Fitting a nanobody to a helical face of a DUF2267 protein

How does a binder cover an oily patch that is studded with charges? That is the problem posed by this DUF2267 domain-containing protein from Hyphomicrobiales. Its mostly helical site mixes valine, leucine, methionine and aromatic side chains with arginine, lysine and glutamate, and burying the first group risks stripping water from the second.

The target sequence: MAQLRMFAEEAPPPPAATVDPERVRRKLAAFLAEVRESGAQGLSLERRRLIETVVPQMTRWLPKDEAERTRKAFSEALAA

The starting nanobody: EVQLVESGGGLVQAGGSLRLSCVASGITSDLDLMAWYRQPPGNERDWVATIFDGDTNYADSVKGRFTVSRDNAKNTLYLQMNSLEPEDTATYYCWDIDADIWGQGTLVTVSS

Every structure and every effect on binding here is a computational call, based on a model's assessment of the interface rather than on measurement. Residues are numbered sequentially along each chain, not by an antibody scheme. Each mutant is made from, and compared with, the best design so far, called the incumbent.

1. Problem: The binder's F52, in CDR2, rests against target V19, V24, K27 and M58, while its N57 touches target Q57 and hydrogen-bonds to R60. What does F52→V + N57→Y do? Solution: It is predicted to impair binding severely, and the starting design stays. No reliable pose emerges. Shrinking one side chain while enlarging another may spoil the fit of CDR2, but the effects cannot be separated.

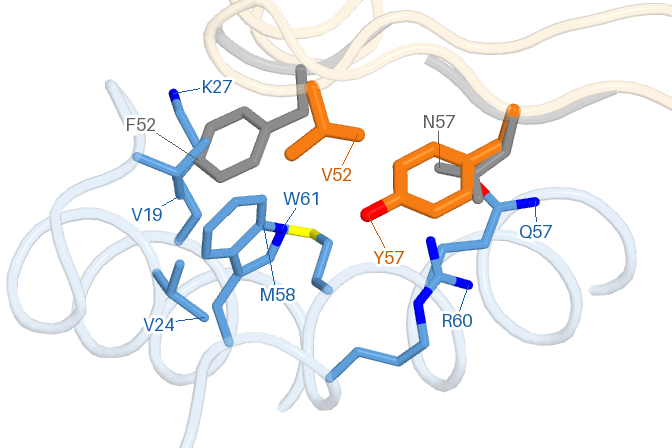
F52→V + N57→Y is laid onto the earlier pose, with old side chains in gray, new ones in orange, and target V19, V24, K27, Q57, M58, R60 and W61 in blue. In every panel, a dashed line is a polar contact in that particular model; a bond that most other predictions lack is treated as absent in the text.

2. Problem: In CDR2, T50 hydrogen-bonds to target Q57, close to the largely nonpolar patch under binder F52. How does T50→W + F52→L fare? Solution: The pair is predicted to diminish binding and is dropped. The model cannot place this mutant with confidence. Tryptophan may be too bulky for threonine's spot, though neither substitution is tested alone.

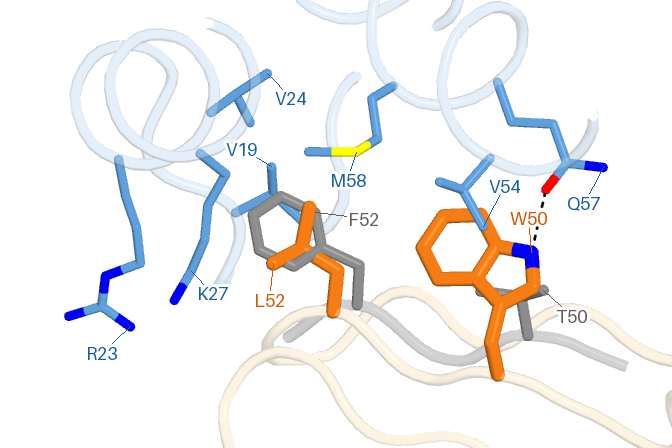
T50→W + F52→L is shown among target V19, V24, K27, Q57 and M58.

3. Problem: Binder D53 in CDR2 touches target V19 and forms a salt bridge with R23. D100 in CDR3 pairs with target R47 but lies near the like-charged E34. What follows from D53→G + D100→N? Solution: Binding is predicted to diminish sharply, so both aspartates stay. There is no dependable pose to inspect, but removing two negative charges plausibly weakens attraction to this arginine-rich face.

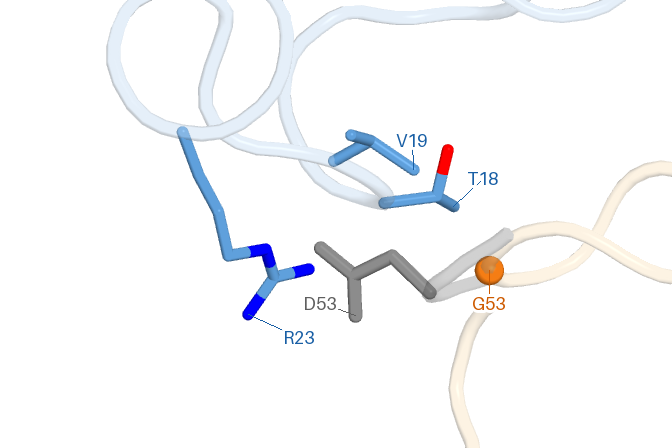
D53→G appears beside target T18, V19 and R23.

4. Problem: L33 in the binder's CDR1 leans on target K27 and F31. What happens with L33→F? Solution: It is predicted to improve binding, and this mutant becomes the incumbent. The ring settles on different target residues, V19 and V24. Binder F52 gives up those valines and meets target Q57, while binder W95 gains target F31. The larger side chain seems to share out the hydrophobic surface more effectively among the loops.

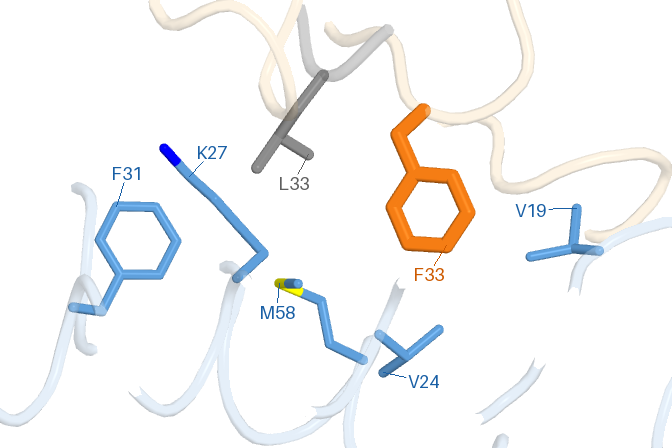
L33→F is drawn with target V19, V24, K27, F31 and M58.

5. Problem: F33 now covers target V19 and V24, and I97 in CDR3 touches target F31 and makes a backbone hydrogen bond to K27. What about F33→L + I97→V? Solution: This is predicted to impair binding greatly, and the incumbent holds. The pose shifts, with both new residues against target F31 and V97 also reaching L50 and R47. Binder D98 loses its salt bridge to target R23. Giving up the ring probably accounts for some of the loss, though the valine may contribute.

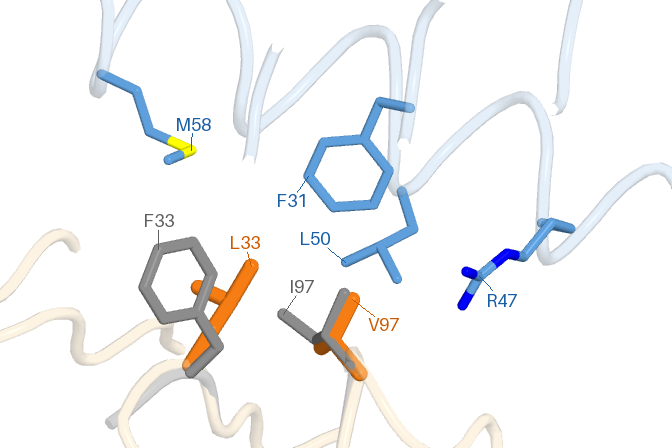
F33→L + I97→V is shown near target F31, R47, L50 and M58, with the old binder laid onto the new pose.

6. Problem: Binder I97 offers a branched hydrocarbon to target F31. What is the effect of I97→K? Solution: Lysine is predicted to diminish binding and is not kept. It stretches along target K27, F31 and M58, while binder F52 loses target Q57 and M58. A positive charge between nonpolar groups and another lysine probably costs more than the added contact repays.

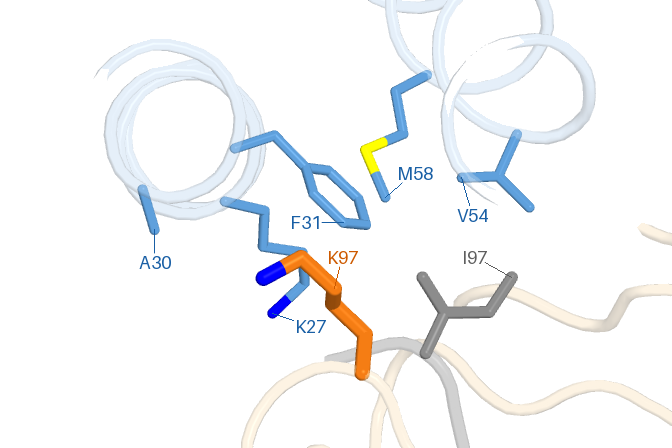
I97→K sits among target K27, A30, F31, V54 and M58.

7. Problem: D30 in CDR1 forms a salt bridge with target R23. Does D30→N change anything? Solution: Predicted binding is essentially unchanged, and the incumbent stays. Asparagine makes no lasting contact with the target. The bridge appears dispensable, perhaps because binder D32 and D98 also pair with that arginine.

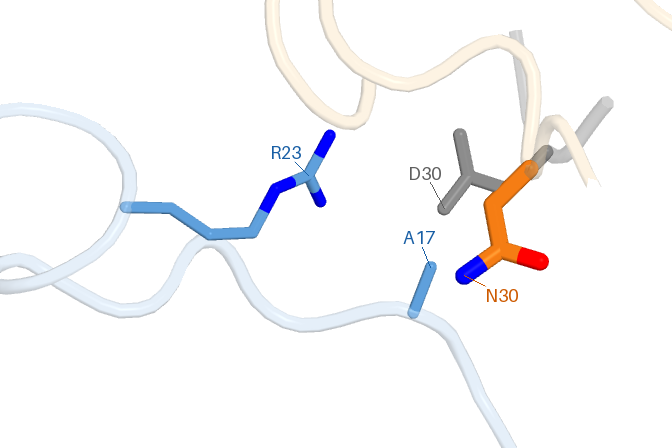
D30→N is pictured with target A17 and R23.

8. Problem: The binder's F33 lies on target V19 and V24. How does F33→V turn out? Solution: It is predicted to impair binding heavily, so phenylalanine remains. The model finds no convincing pose. Valine is hydrophobic but short, which suggests that this position needs reach as well as a nonpolar surface.

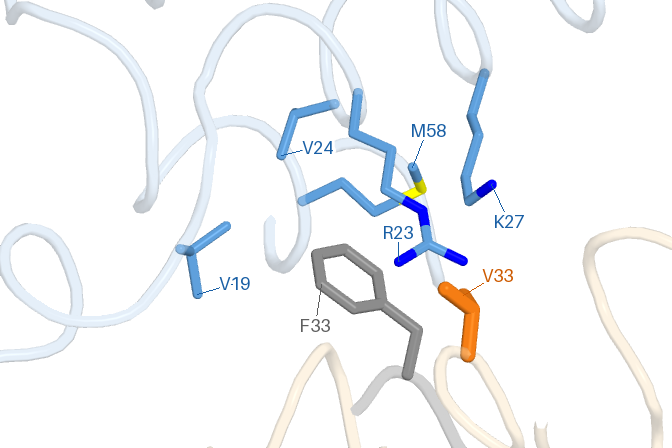
F33→V is shown near target V19, R23, V24, K27 and M58.

9. Problem: Binder D30 pairs with target R23, and binder F52 now contacts target Q57, M58 and W61. What comes of D30→N + F52→L? Solution: Binding is predicted to stay about level, and neither substitution is adopted. N30 again has no steady partner. L52 keeps target Q57 and M58, while binder F33 picks up W61. Leucine seems sufficient at 52, at least with that neighbouring ring to help.

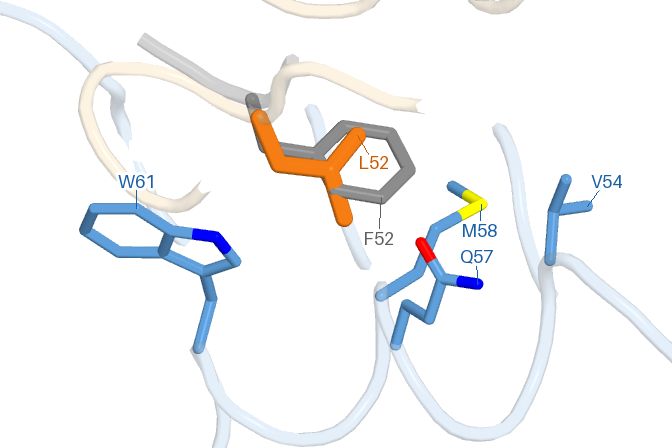
F52→L faces target V54, Q57, M58 and W61.

10. Problem: D32 in CDR1 lies against target R23 and forms a salt bridge with it. What does D32→W bring? Solution: The prediction shows little difference in binding, so aspartate stays. Tryptophan spreads over target V19, R23, V24 and K27. The new packing may simply offset the lost charge pair, a reminder that a wider footprint need not be a better one.

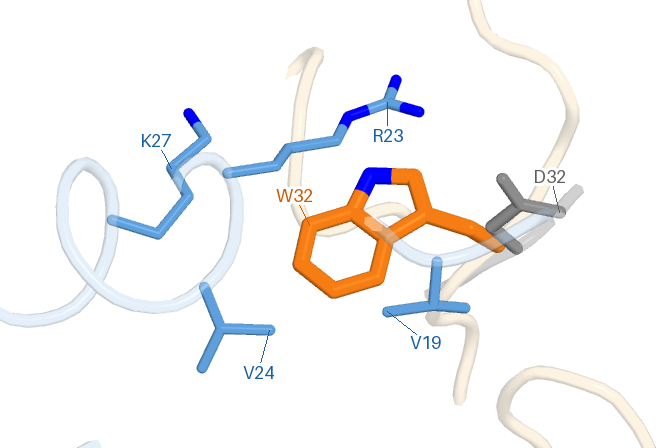
D32→W is drawn beside target V19, R23, V24 and K27.

11. Problem: Binder D53 hydrogen-bonds to the backbone of target T18 and touches V19, while W95 in CDR3 covers target F31, L50 and V54. How does D53→V + W95→K fare? Solution: The mutant is predicted to diminish binding drastically and is discarded. V53 still meets target V19, but K95 retains only L50 and lies near the positive R47. Lost aromatic packing and charge repulsion are likely causes, although the valine cannot be cleared.

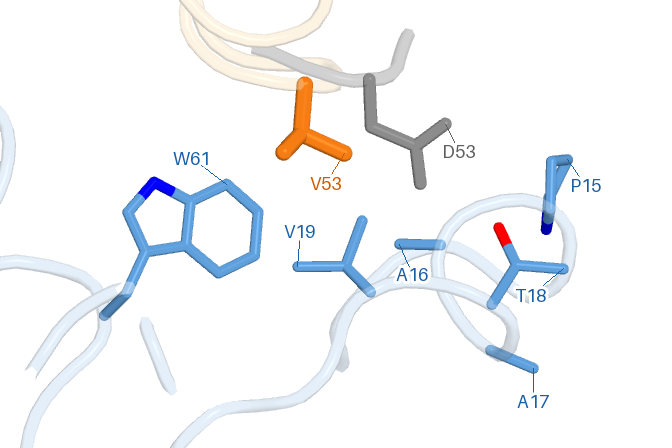
D53→V appears with target A17, T18, V19 and W61.

12. Problem: D98 in CDR3 makes a salt bridge to target R23 and a backbone hydrogen bond to K27. What happens with D98→N? Solution: It is predicted to impair binding severely, leaving the incumbent in place. Asparagine only grazes target K27. Similar in shape but uncharged, it apparently surrenders aspartate's interactions and supplies nothing in return.

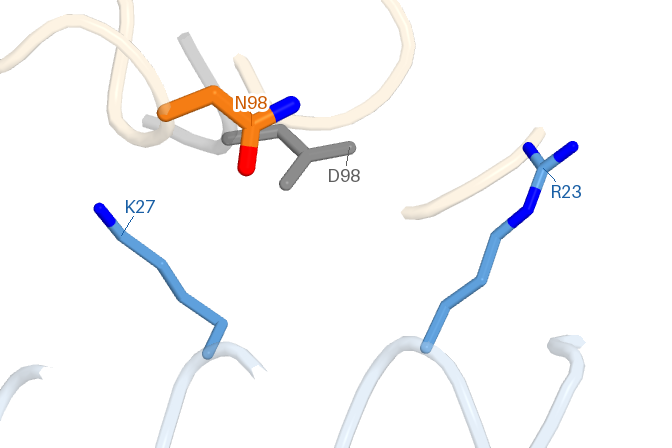
D98→N is shown next to target R23 and K27.

13. Problem: T28 in CDR1 has no persistent contact with the target. What does T28→G do? Solution: It is predicted to boost binding, and G28 joins F33 in the new incumbent. Glycine has no steady partner either, so the contacts do not explain the gain. Extra backbone freedom in the loop is one possibility.

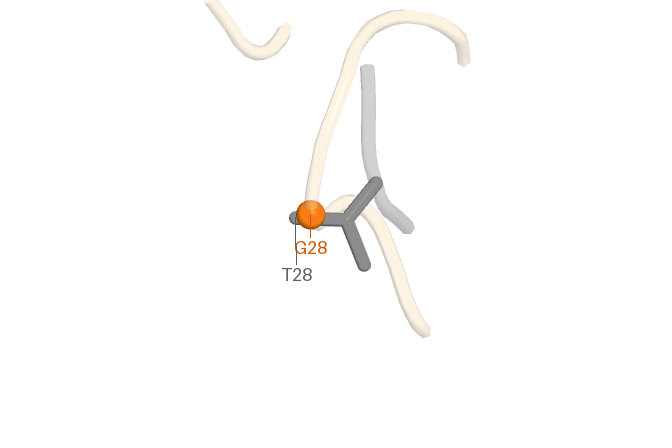
T28→G is shown with no target residue near enough to draw.

14. Problem: Binder D53 touches target V19, and binder D98 still holds target R23 and K27. What is the result of D53→G + D98→F? Solution: Together they are predicted to improve binding, and both are carried forward. G53 only brushes target V19 and W61, while F98 lies across R23, V24 and K27. Binder D100 gains a salt bridge to target K27. Arginine and lysine have long hydrocarbon stems, so a ring on them may replace a charge pair, though the gain belongs to the two substitutions jointly.

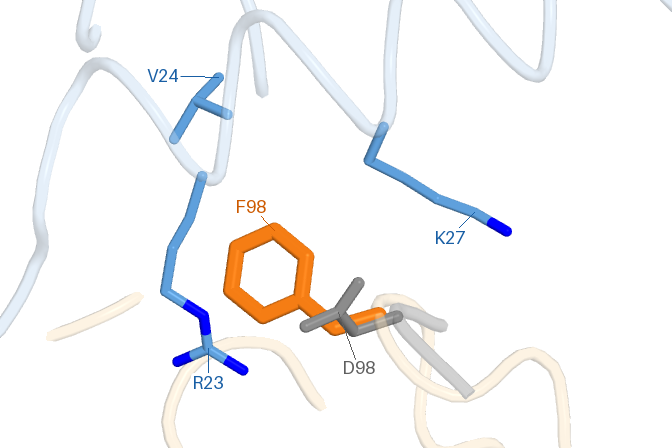
D98→F is pictured with target R23, V24 and K27.

15. Problem: Binder D100 now bridges target K27 and R47, with the target's acidic E34 still close. How does D100→Y perform? Solution: Binding is predicted to diminish steeply, and aspartate is retained. No trustworthy pose results. The likely reading is that pairing with two positive groups outweighs the nearby like charge, and that a bulky neutral ring cannot stand in.

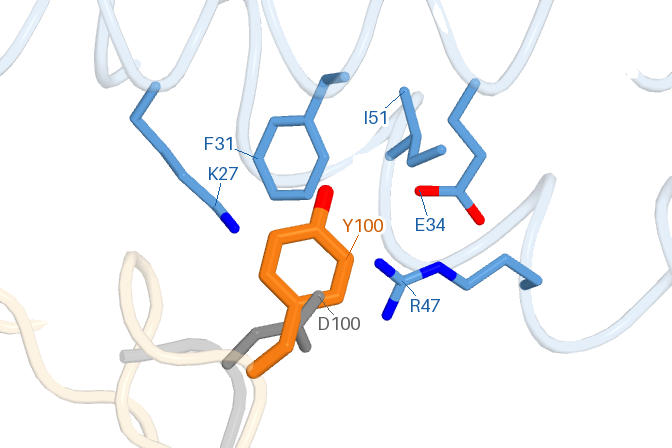
D100→Y is laid onto the earlier pose beside target K27, F31, E34, R47 and I51.

16. Problem: Binder F52 sits against target V54, Q57, M58 and W61, and binder D100 pairs with target K27 and R47. What about F52→P + D100→G? Solution: The combination is predicted to impair binding greatly and is set aside. Its placement is uncertain. Proline removes the aromatic ring and may distort CDR2, while glycine removes the charge; either could be responsible.

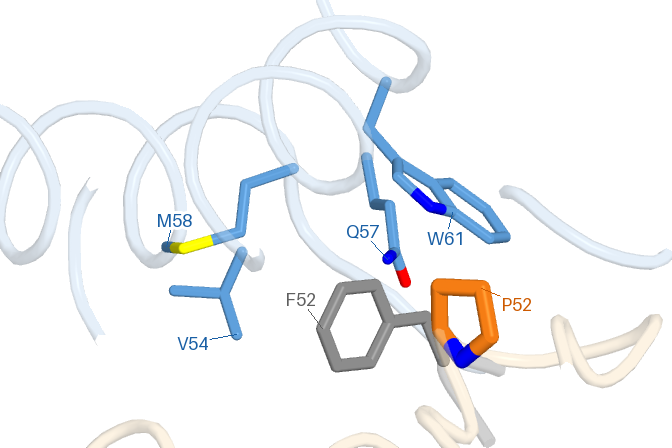
F52→P is laid onto the earlier pose near target V54, Q57, M58 and W61.

17. Problem: The binder's N57 touches and hydrogen-bonds to target Q57, while its D100 engages target K27 and R47. What does N57→K + D100→V yield? Solution: It is predicted to diminish binding sharply, so the incumbent stands. The model settles on no credible pose. Both substitutions make the binder more positive, which probably suits this basic surface poorly.

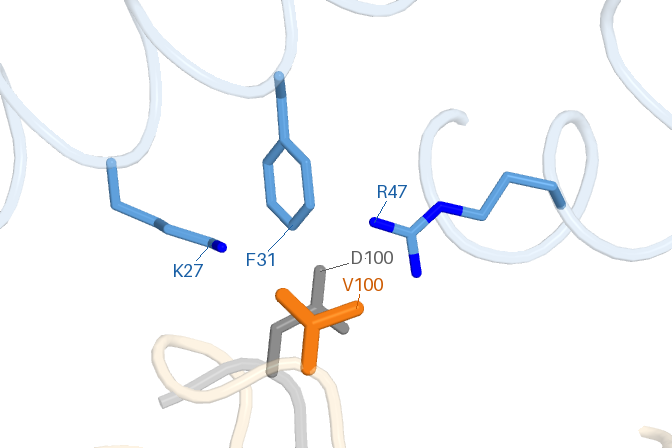
D100→V is laid onto the earlier pose with target K27, F31 and R47.

18. Problem: F98 in CDR3 spans target R23, V24 and K27. What happens with F98→V? Solution: Valine is predicted to impair binding, and phenylalanine stays. The shorter side chain only skims target R23 and K27. This single substitution supports the idea that the ring's broad contact is useful in itself.

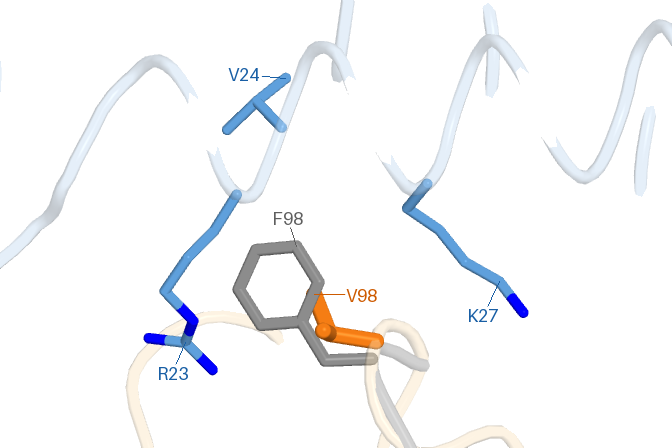
F98→V is drawn beside target R23, V24 and K27.

The best design overall is mutant 14, which carries T28→G + L33→F + D53→G + D98→F. It is predicted to bind far better than the starting nanobody, and its interface is modelled with confidence.

Its sequence: EVQLVESGGGLVQAGGSLRLSCVASGIGSDLDFMAWYRQPPGNERDWVATIFGGDTNYADSVKGRFTVSRDNAKNTLYLQMNSLEPEDTATYYCWDIFADIWGQGTLVTVSS

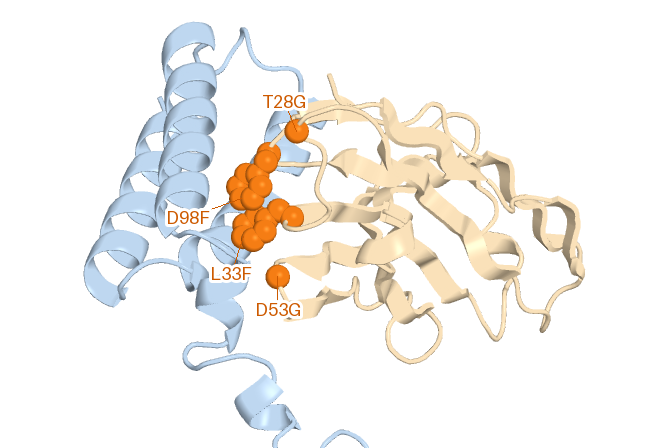
The whole final complex has the target in pale blue, the binder in pale orange and the side chains that differ from the start as orange spheres.

So what does this target want? The predictions favor large nonpolar side chains over its hydrophobic surface. Binder F33 covers target V19, V24, M58 and W61, binder W95 and I97 share target F31 and V54, and binder F98 lies along target R23, V24 and K27. Position 52 takes phenylalanine, with leucine apparently tolerated alongside F33. Glycine is favored at 28 for reasons the contacts leave open, and is accepted at 53 in company with F98.

Around that core, the predictions favor acidic partners for the target's positive charges, most clearly binder D100 between target K27 and R47: every mutant that replaces it fares far worse. Binder D30 and D32, both facing target R23, can each be exchanged with little predicted effect. The modelled interface also pairs binder D46 and D55 with target R49 and R60, and binder T50 and N57 with target Q57, though none of these is tested alone.

The things to avoid, by these predictions, are short side chains such as valine at binder positions 33 and 98, lysine in the hydrophobic core at 97 and probably 95, and any loss of the acid at 100. At 98, giving up the charge is favored only where broad packing takes its place.